# Tuning a minibinder against a polymerase beta nucleotidyltransferase domain

The starting design was a 64-residue minibinder, with two helices joined by a loop. Its target was a polymerase beta nucleotidyltransferase domain-containing protein from the Parcubacteria group. All structures and outcomes here were computed, and none was measured in the lab.

Target: MLAKPLEFCRLKLMELTKEQKNEIKKIGDKYNLKLMIIHGSYATGKARPGSDLDVAVLGEKPTAFEVLMKIFGELEKVFGNSKERELDVKSLENADALFLYQVMKDSMLIYGSSFDYWQLKTFAIRNYWDHAPIFKLEEILLKKYLNQAKND

Starting binder: SELLKIMLKDLKKLIKEFKEMVKSTENDDVSEEDNERFERLFEEIERRMPRFAKVLAEEIEEEQ

Predicted complex (target, then binder):
Amino acid sequence: MLAKPLEFCRLKLMELTKEQKNEIKKIGDKYNLKLMIIHGSYATGKARPGSDLDVAVLGEKPTAFEVLMKIFGELEKVFGNSKERELDVKSLENADALFLYQVMKDSMLIYGSSFDYWQLKTFAIRNYWDHAPIFKLEEILLKKYLNQAKND
Amino acid sequence: SELLKIMLKDLKKLIKEFKEMVKSTENDDVSEEDNERFERLFEEIERRMPRFAKVLAEEIEEEQ
């Protein structure tokens, strides 16, 4: 919670100041990012004292670890980073299906186009569904129906 | 069962429609109304997945 008093509405969705929005735009442009999102408790409005501020980024091109560390350093200047509220920055590049879905389901877009954001969000839920529960369920159903056909 | 086939078909159709709706906004700004519609659709898909899994588990147990 940057500079805002901790009053009765501070448990709602995070709001960015005009200065923060400008700096985020500069960072996104500088590193050729496709998307930058806030996820987790700050995106859902359920953040409590001690909650991390979780940020995820996706580049237009693969993002080297050194570049991610530079992005982290610049985001520290925007949001702050302290023991009382740590800043966490992760790349969505090559995120596994479960992680990508968990990030995207409770997210707030802070840099990039709404189209790219929703395209990634639809991919995340589709990919999650395809990789774990639905494939297993379809396999179970297929085996069931093959057994019924054999017994008939 | 026929119930599971219907639920799976409906869920796959809903996800496909969602993807197509998002794609239709590629060259346009996503309006606030579009965002709200997409959020509702995403939540509907999320709600259906646990229900499908529950019904499937019950049918497997009945066969045992």

Both binder helices lay against a helical stretch of the target, covering its F115, W118, I125 and W129, with its charged K121 and R126 alongside. Each round changed the best design so far, called the parent.

## Round 1: F18L and N35E

On the binder's first helix, F18 rested against the target's W118 and T122. On the second, N35 hydrogen-bonded to W118. We'd expect this variant to bind more strongly than the starting design, and it became the parent. L18 kept only T122, while E35 hydrogen-bonded to the target's S114. Glutamate's longer reach may have helped, but neither change was tested alone.

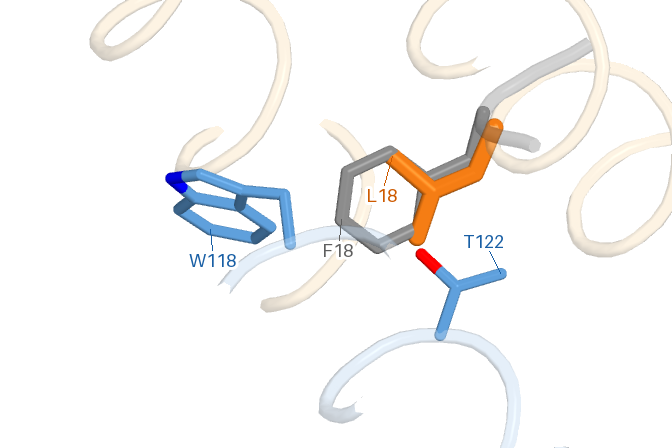
F18L beside W118 and T122, with the old side chain gray, the new one orange and target residues blue, as in all the close-ups. Here and below, any dashes link polar atoms that lie close in one sampled model; the text counts only contacts that most of the models share.

## Round 2: L11N and E35R

The binder's L11 leaned on the target's W129, and E35 bonded to S114. Predicted binding fell sharply, so the parent stayed. The variant had no reliable docked position. Asparagine may cover tryptophan poorly, or arginine may have disrupted the S114 contact.

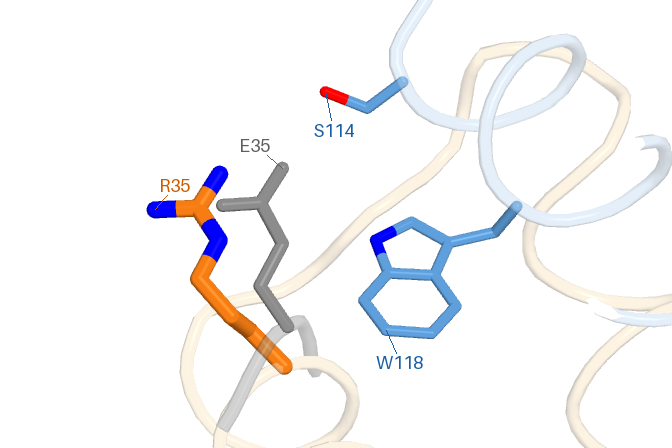
E35R near target S114 and W118, overlaid on the parent's pose.

## Round 3: E39I and F52Y

The binder's E39 lay against the target's W118 and formed a salt bridge with K121, while F52 touched W129 and E138. The modelled effect on affinity was severely detrimental, and both changes were dropped. No convincing complex emerged. Isoleucine cannot pair with lysine, and tyrosine adds a hydroxyl that needs room, so either could be responsible.

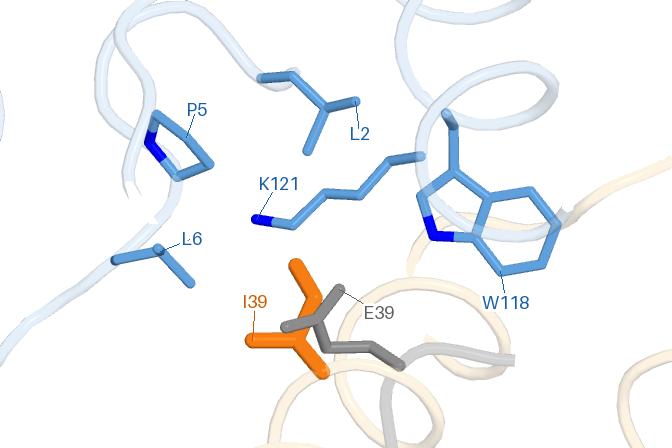
E39I with target W118 and K121, plus L2, P5 and L6.

## Round 4: E39Q and M49I

Binder E39, the partner of K121, changed alongside M49, which sat against the target's I125, Y128 and W129. We'd expect tighter binding from this pair, and both were kept. Q39 still touched W118 and now hydrogen-bonded to K121, so the salt bridge appeared dispensable. I49 kept methionine's neighbours, perhaps fitting them more snugly. The binder also shifted, and its L8 lost the target's E138, which makes credit hard to assign.

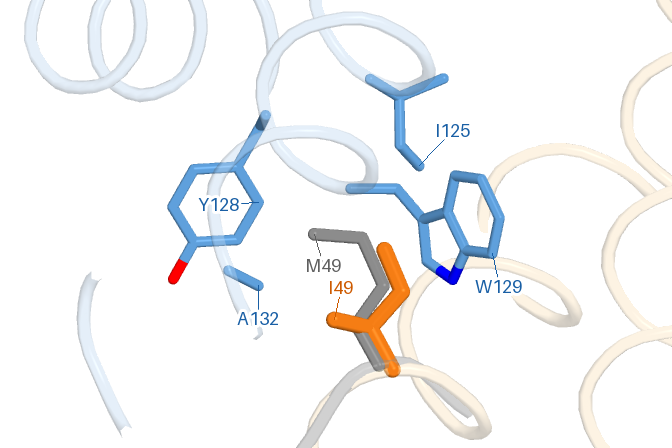
M49I among target I125, Y128, W129 and A132, with the old binder overlaid on the new pose.

## Round 5: T25L and I49Y

The binder's T25 only grazed the target's F115, whereas I49 nestled against I125, Y128 and W129. The pair greatly reduced predicted binding and was discarded. Its placement became uncertain. A site that accepted methionine and isoleucine may be too tight for tyrosine, although L25 could share the blame.

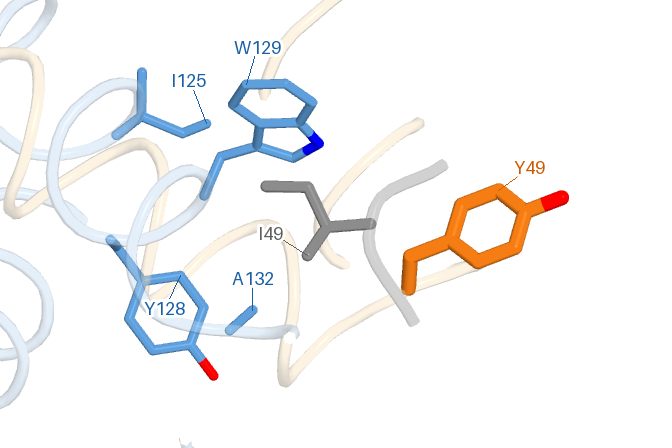
I49Y against target I125, Y128 and W129, overlaid on the parent's pose.

## Round 6: V22N and V30Q

Binder V22 touched the target's F115, W118 and Q119, and V30, in the loop, touched S114 and F115. The expected effect on affinity was strongly harmful, leaving the parent in place. The variant found no dependable pose. Swapping both valines for amides probably stripped the hydrophobic cover from F115.

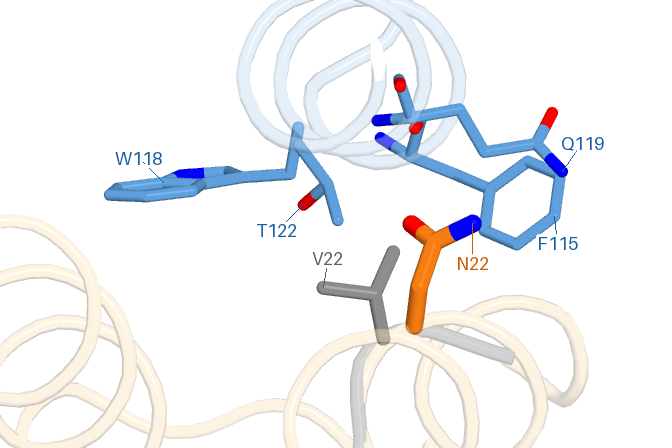
V22N near target F115, W118 and Q119, overlaid on the parent's pose.

## Round 7: A53Y and E61L

The binder's A53 brushed the target's K136, and E61 had no lasting contact. We'd expect binding on par with the parent's, and the parent was retained. Y53 merely skimmed the target's A132 and L61 stayed unengaged, so the extra hydrophobic surface apparently found little to cover.

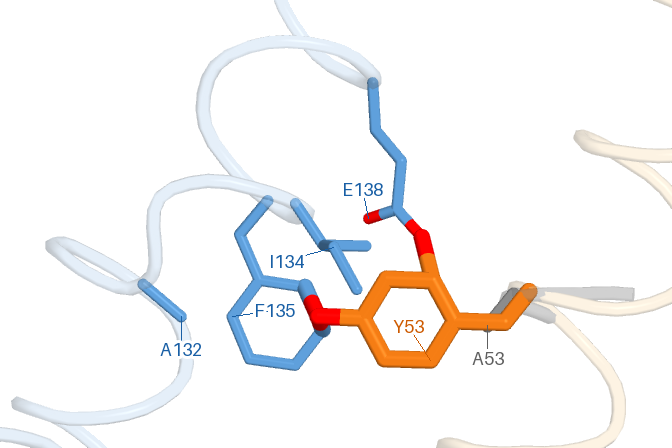
A53Y near target A132, I134, F135 and E138, with the old binder overlaid on the new pose.

## Round 8: Q39I and I45H

Binder Q39 contacted the target's W118 and K121, while I45 lay on I125. Modelled binding dropped steeply, and neither change survived. Docking was unreliable, as it had been with I39 in round 3, though both variants carried another change. Losing the K121 bond, or putting polar histidine against I125, could explain it.

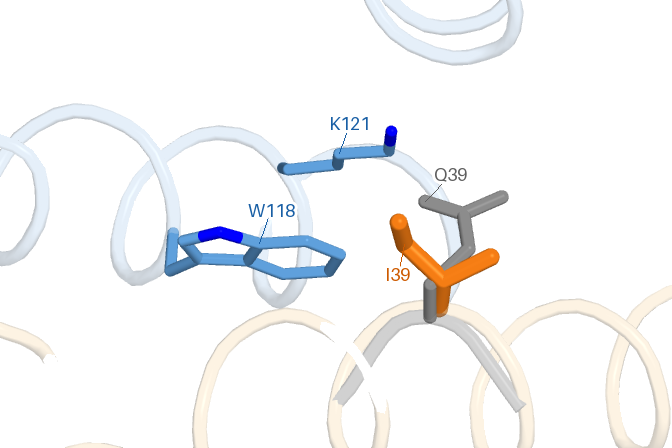
Q39I beside target W118 and K121, overlaid on the parent's pose.

## Round 9: F38V

The ring of binder F38 rested on the target's W118. The predicted effect on affinity was severely detrimental, so phenylalanine stayed. This change alone left the binder without a credible pose. Valine offers less surface, and its branching close to the backbone suits helices poorly, so both packing and helix shape may have suffered.

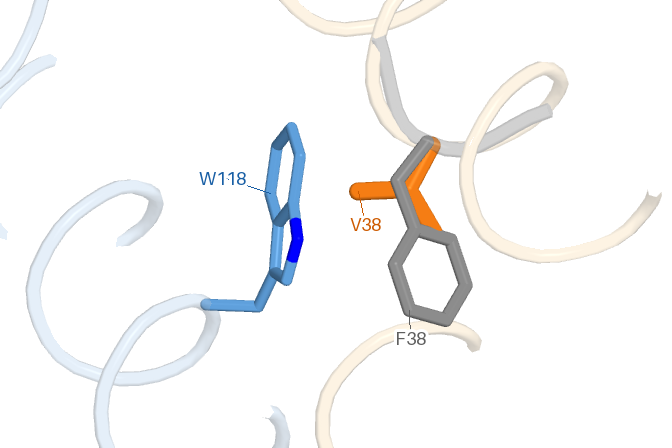
F38V beside target W118, overlaid on the parent's pose.

## Round 10: K23E, E35P and I60M

On the binder, K23 grazed the target's F115, E35 bonded to S114, and I60 touched I140. We'd expect far weaker binding from this trio, which was set aside. The complex was poorly defined. Proline is a natural suspect, since it cannot make the side-chain hydrogen bond and can distort a helix, but it was not isolated.

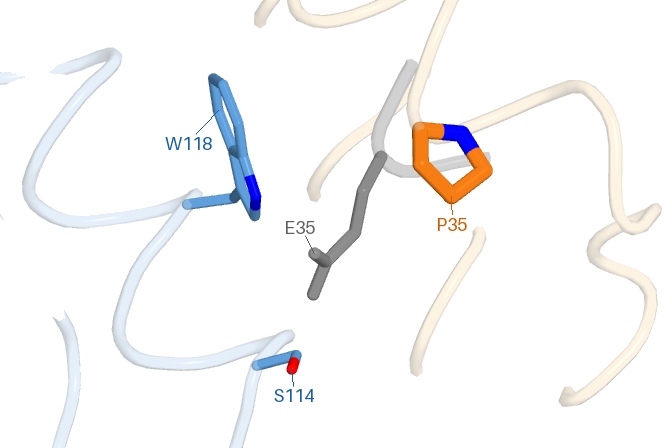
E35P near target S114 and W118, overlaid on the parent's pose.

## Round 11: Q39M and F42Q

Binder Q39 touched the target's W118 and bonded to K121, and F42 spanned K105, W118, K121 and I125. These changes cut predicted binding drastically and were dropped. No trustworthy pose remained. Glutamine probably could not replace the ring's broad packing, and methionine is a poor partner for the charged tip of K121.

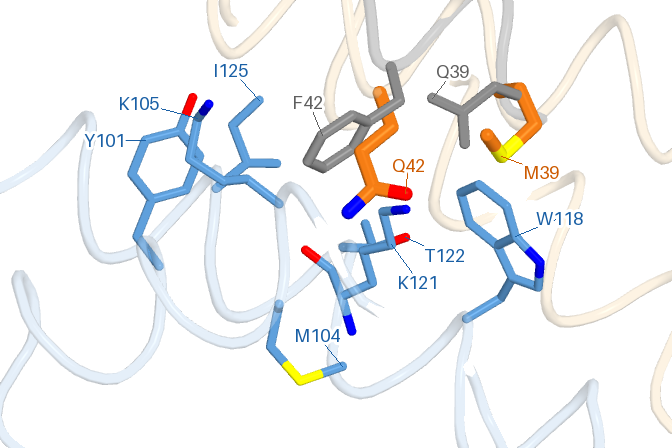
F42Q and Q39M amid target K105, W118, K121 and I125, overlaid on the parent's pose.

## Round 12: K12Q and L56I

In this parent, binder K12 had no consistent contact, and L56 touched the target's P133. Essentially no effect on affinity was expected, and the parent stood. Q12 found no steady partner either, while I56 traded P133 for L137, probably an even exchange of hydrophobic contacts.

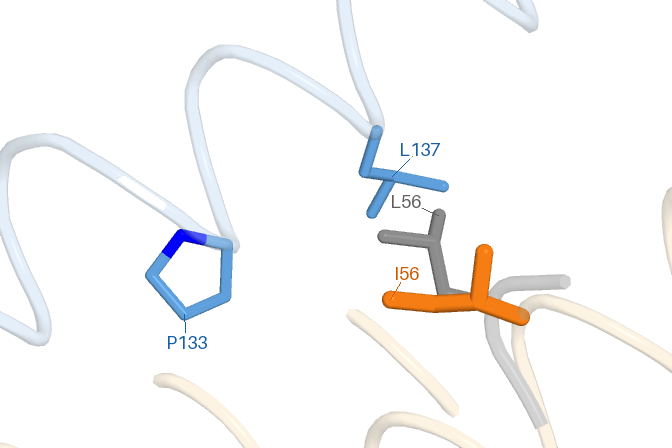
L56I near target P133 and L137, with the old binder overlaid on the new pose.

## Round 13: F38N and Q39D

Binder F38 and Q39 both lay against the target's W118, with Q39 also bonding to K121. We'd expect weaker binding than the parent's, so neither change was kept. Both new residues still touched W118, and binder A53 gained contact with K136, but the K121 bond vanished. Shorter side chains plausibly covered less and reached less far. The contacts don't explain why this pair fared less badly than F38V.

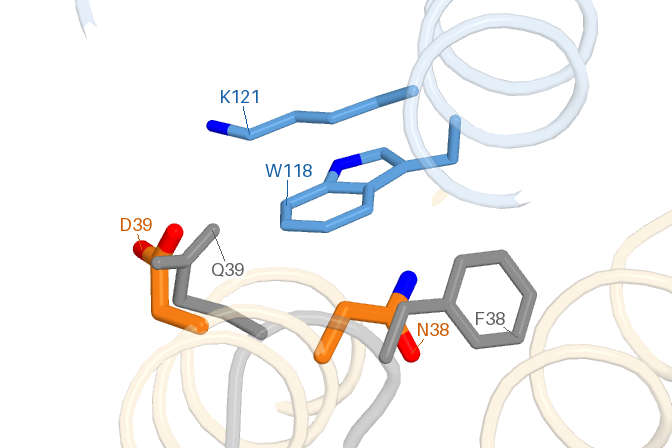
Q39D and F38N beside target W118 and K121.

## Round 14: K12E

Binder K12 still lacked a steady partner. Reversing its charge improved predicted binding, and the variant became the parent. E12 formed a salt bridge with the target's R126 and a hydrogen bond to W129. Since neutral glutamine had made neither contact, the negative charge probably mattered.

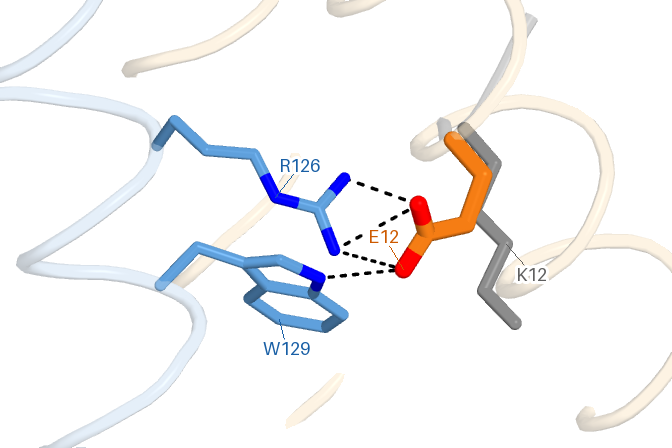
K12E beside target R126 and W129, with the old binder overlaid on the new pose.

## Round 15: V30E and E63K

Binder V30 sat against the target's S114 and F115, while E63 by now had no regular contact. The computed effect on affinity was very unfavorable, and the parent was retained. E30 touched and hydrogen-bonded to S114 but lost F115, and K63 engaged nothing consistently. As in round 6, uncovering F115 looked costly, and the new bond apparently did not compensate.

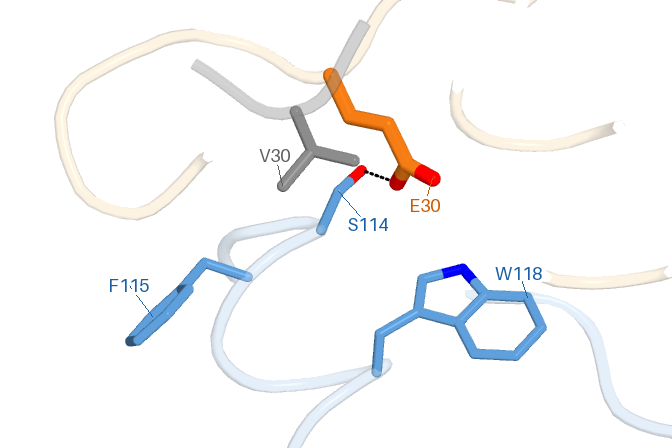
V30E near target S114, F115 and W118.

## Round 16: L11I, I15L and K23Q

Binder L11 touched the target's W129, I15 touched R126 and W129, and K23 skimmed F115. We'd expect stronger binding here, and all three changes were kept. I11 held on to W129, L15 added I125, and Q23 lightly touched F115 and Q119, although binder L8 lost W129. Leucine's reach to I125 may have helped, but the changes were only tested together.

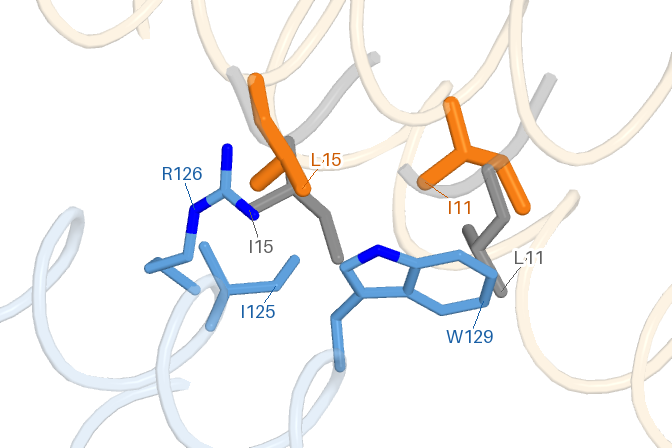
I15L and L11I against target I125, R126 and W129.

## What this target wants

The best design overall came from round 16 and was predicted to bind far better than the start, with a confidently modelled interface. It carried L11I, K12E, I15L, F18L, K23Q, N35E, E39Q and M49I.

Final binder: SELLKIMLKDIEKLLKELKEMVQSTENDDVSEEDEERFQRLFEEIERRIPRFAKVLAEEIEEEQ

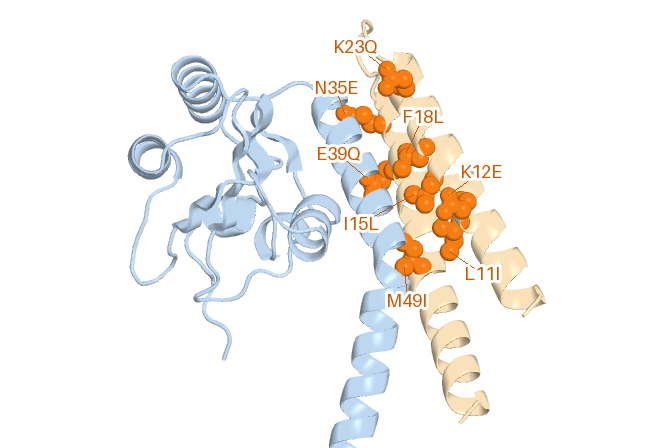
The final complex, with the target pale blue, the binder pale orange and side chains that differ from the start as orange spheres.

The predictions favor continuous hydrophobic cover. That means valines at binder positions 22 and 30 over the target's F115, phenylalanines at 38 and 42 against W118, and aliphatic residues at 11, 15, 45 and 49 around I125 and W129.

They also favor polar side chains with specific partners. Binder E12 paired with the target's R126, the clearest isolated gain, while E35 reached S114, Q39 reached K121, and the untested E46 reached Y101 and K105.

They argue against valine at 38 and, less certainly because the changes came in groups, against polar residues in the hydrophobic positions, tyrosine at 49, arginine or proline at 35, and side chains at 39 that give up the bond to K121.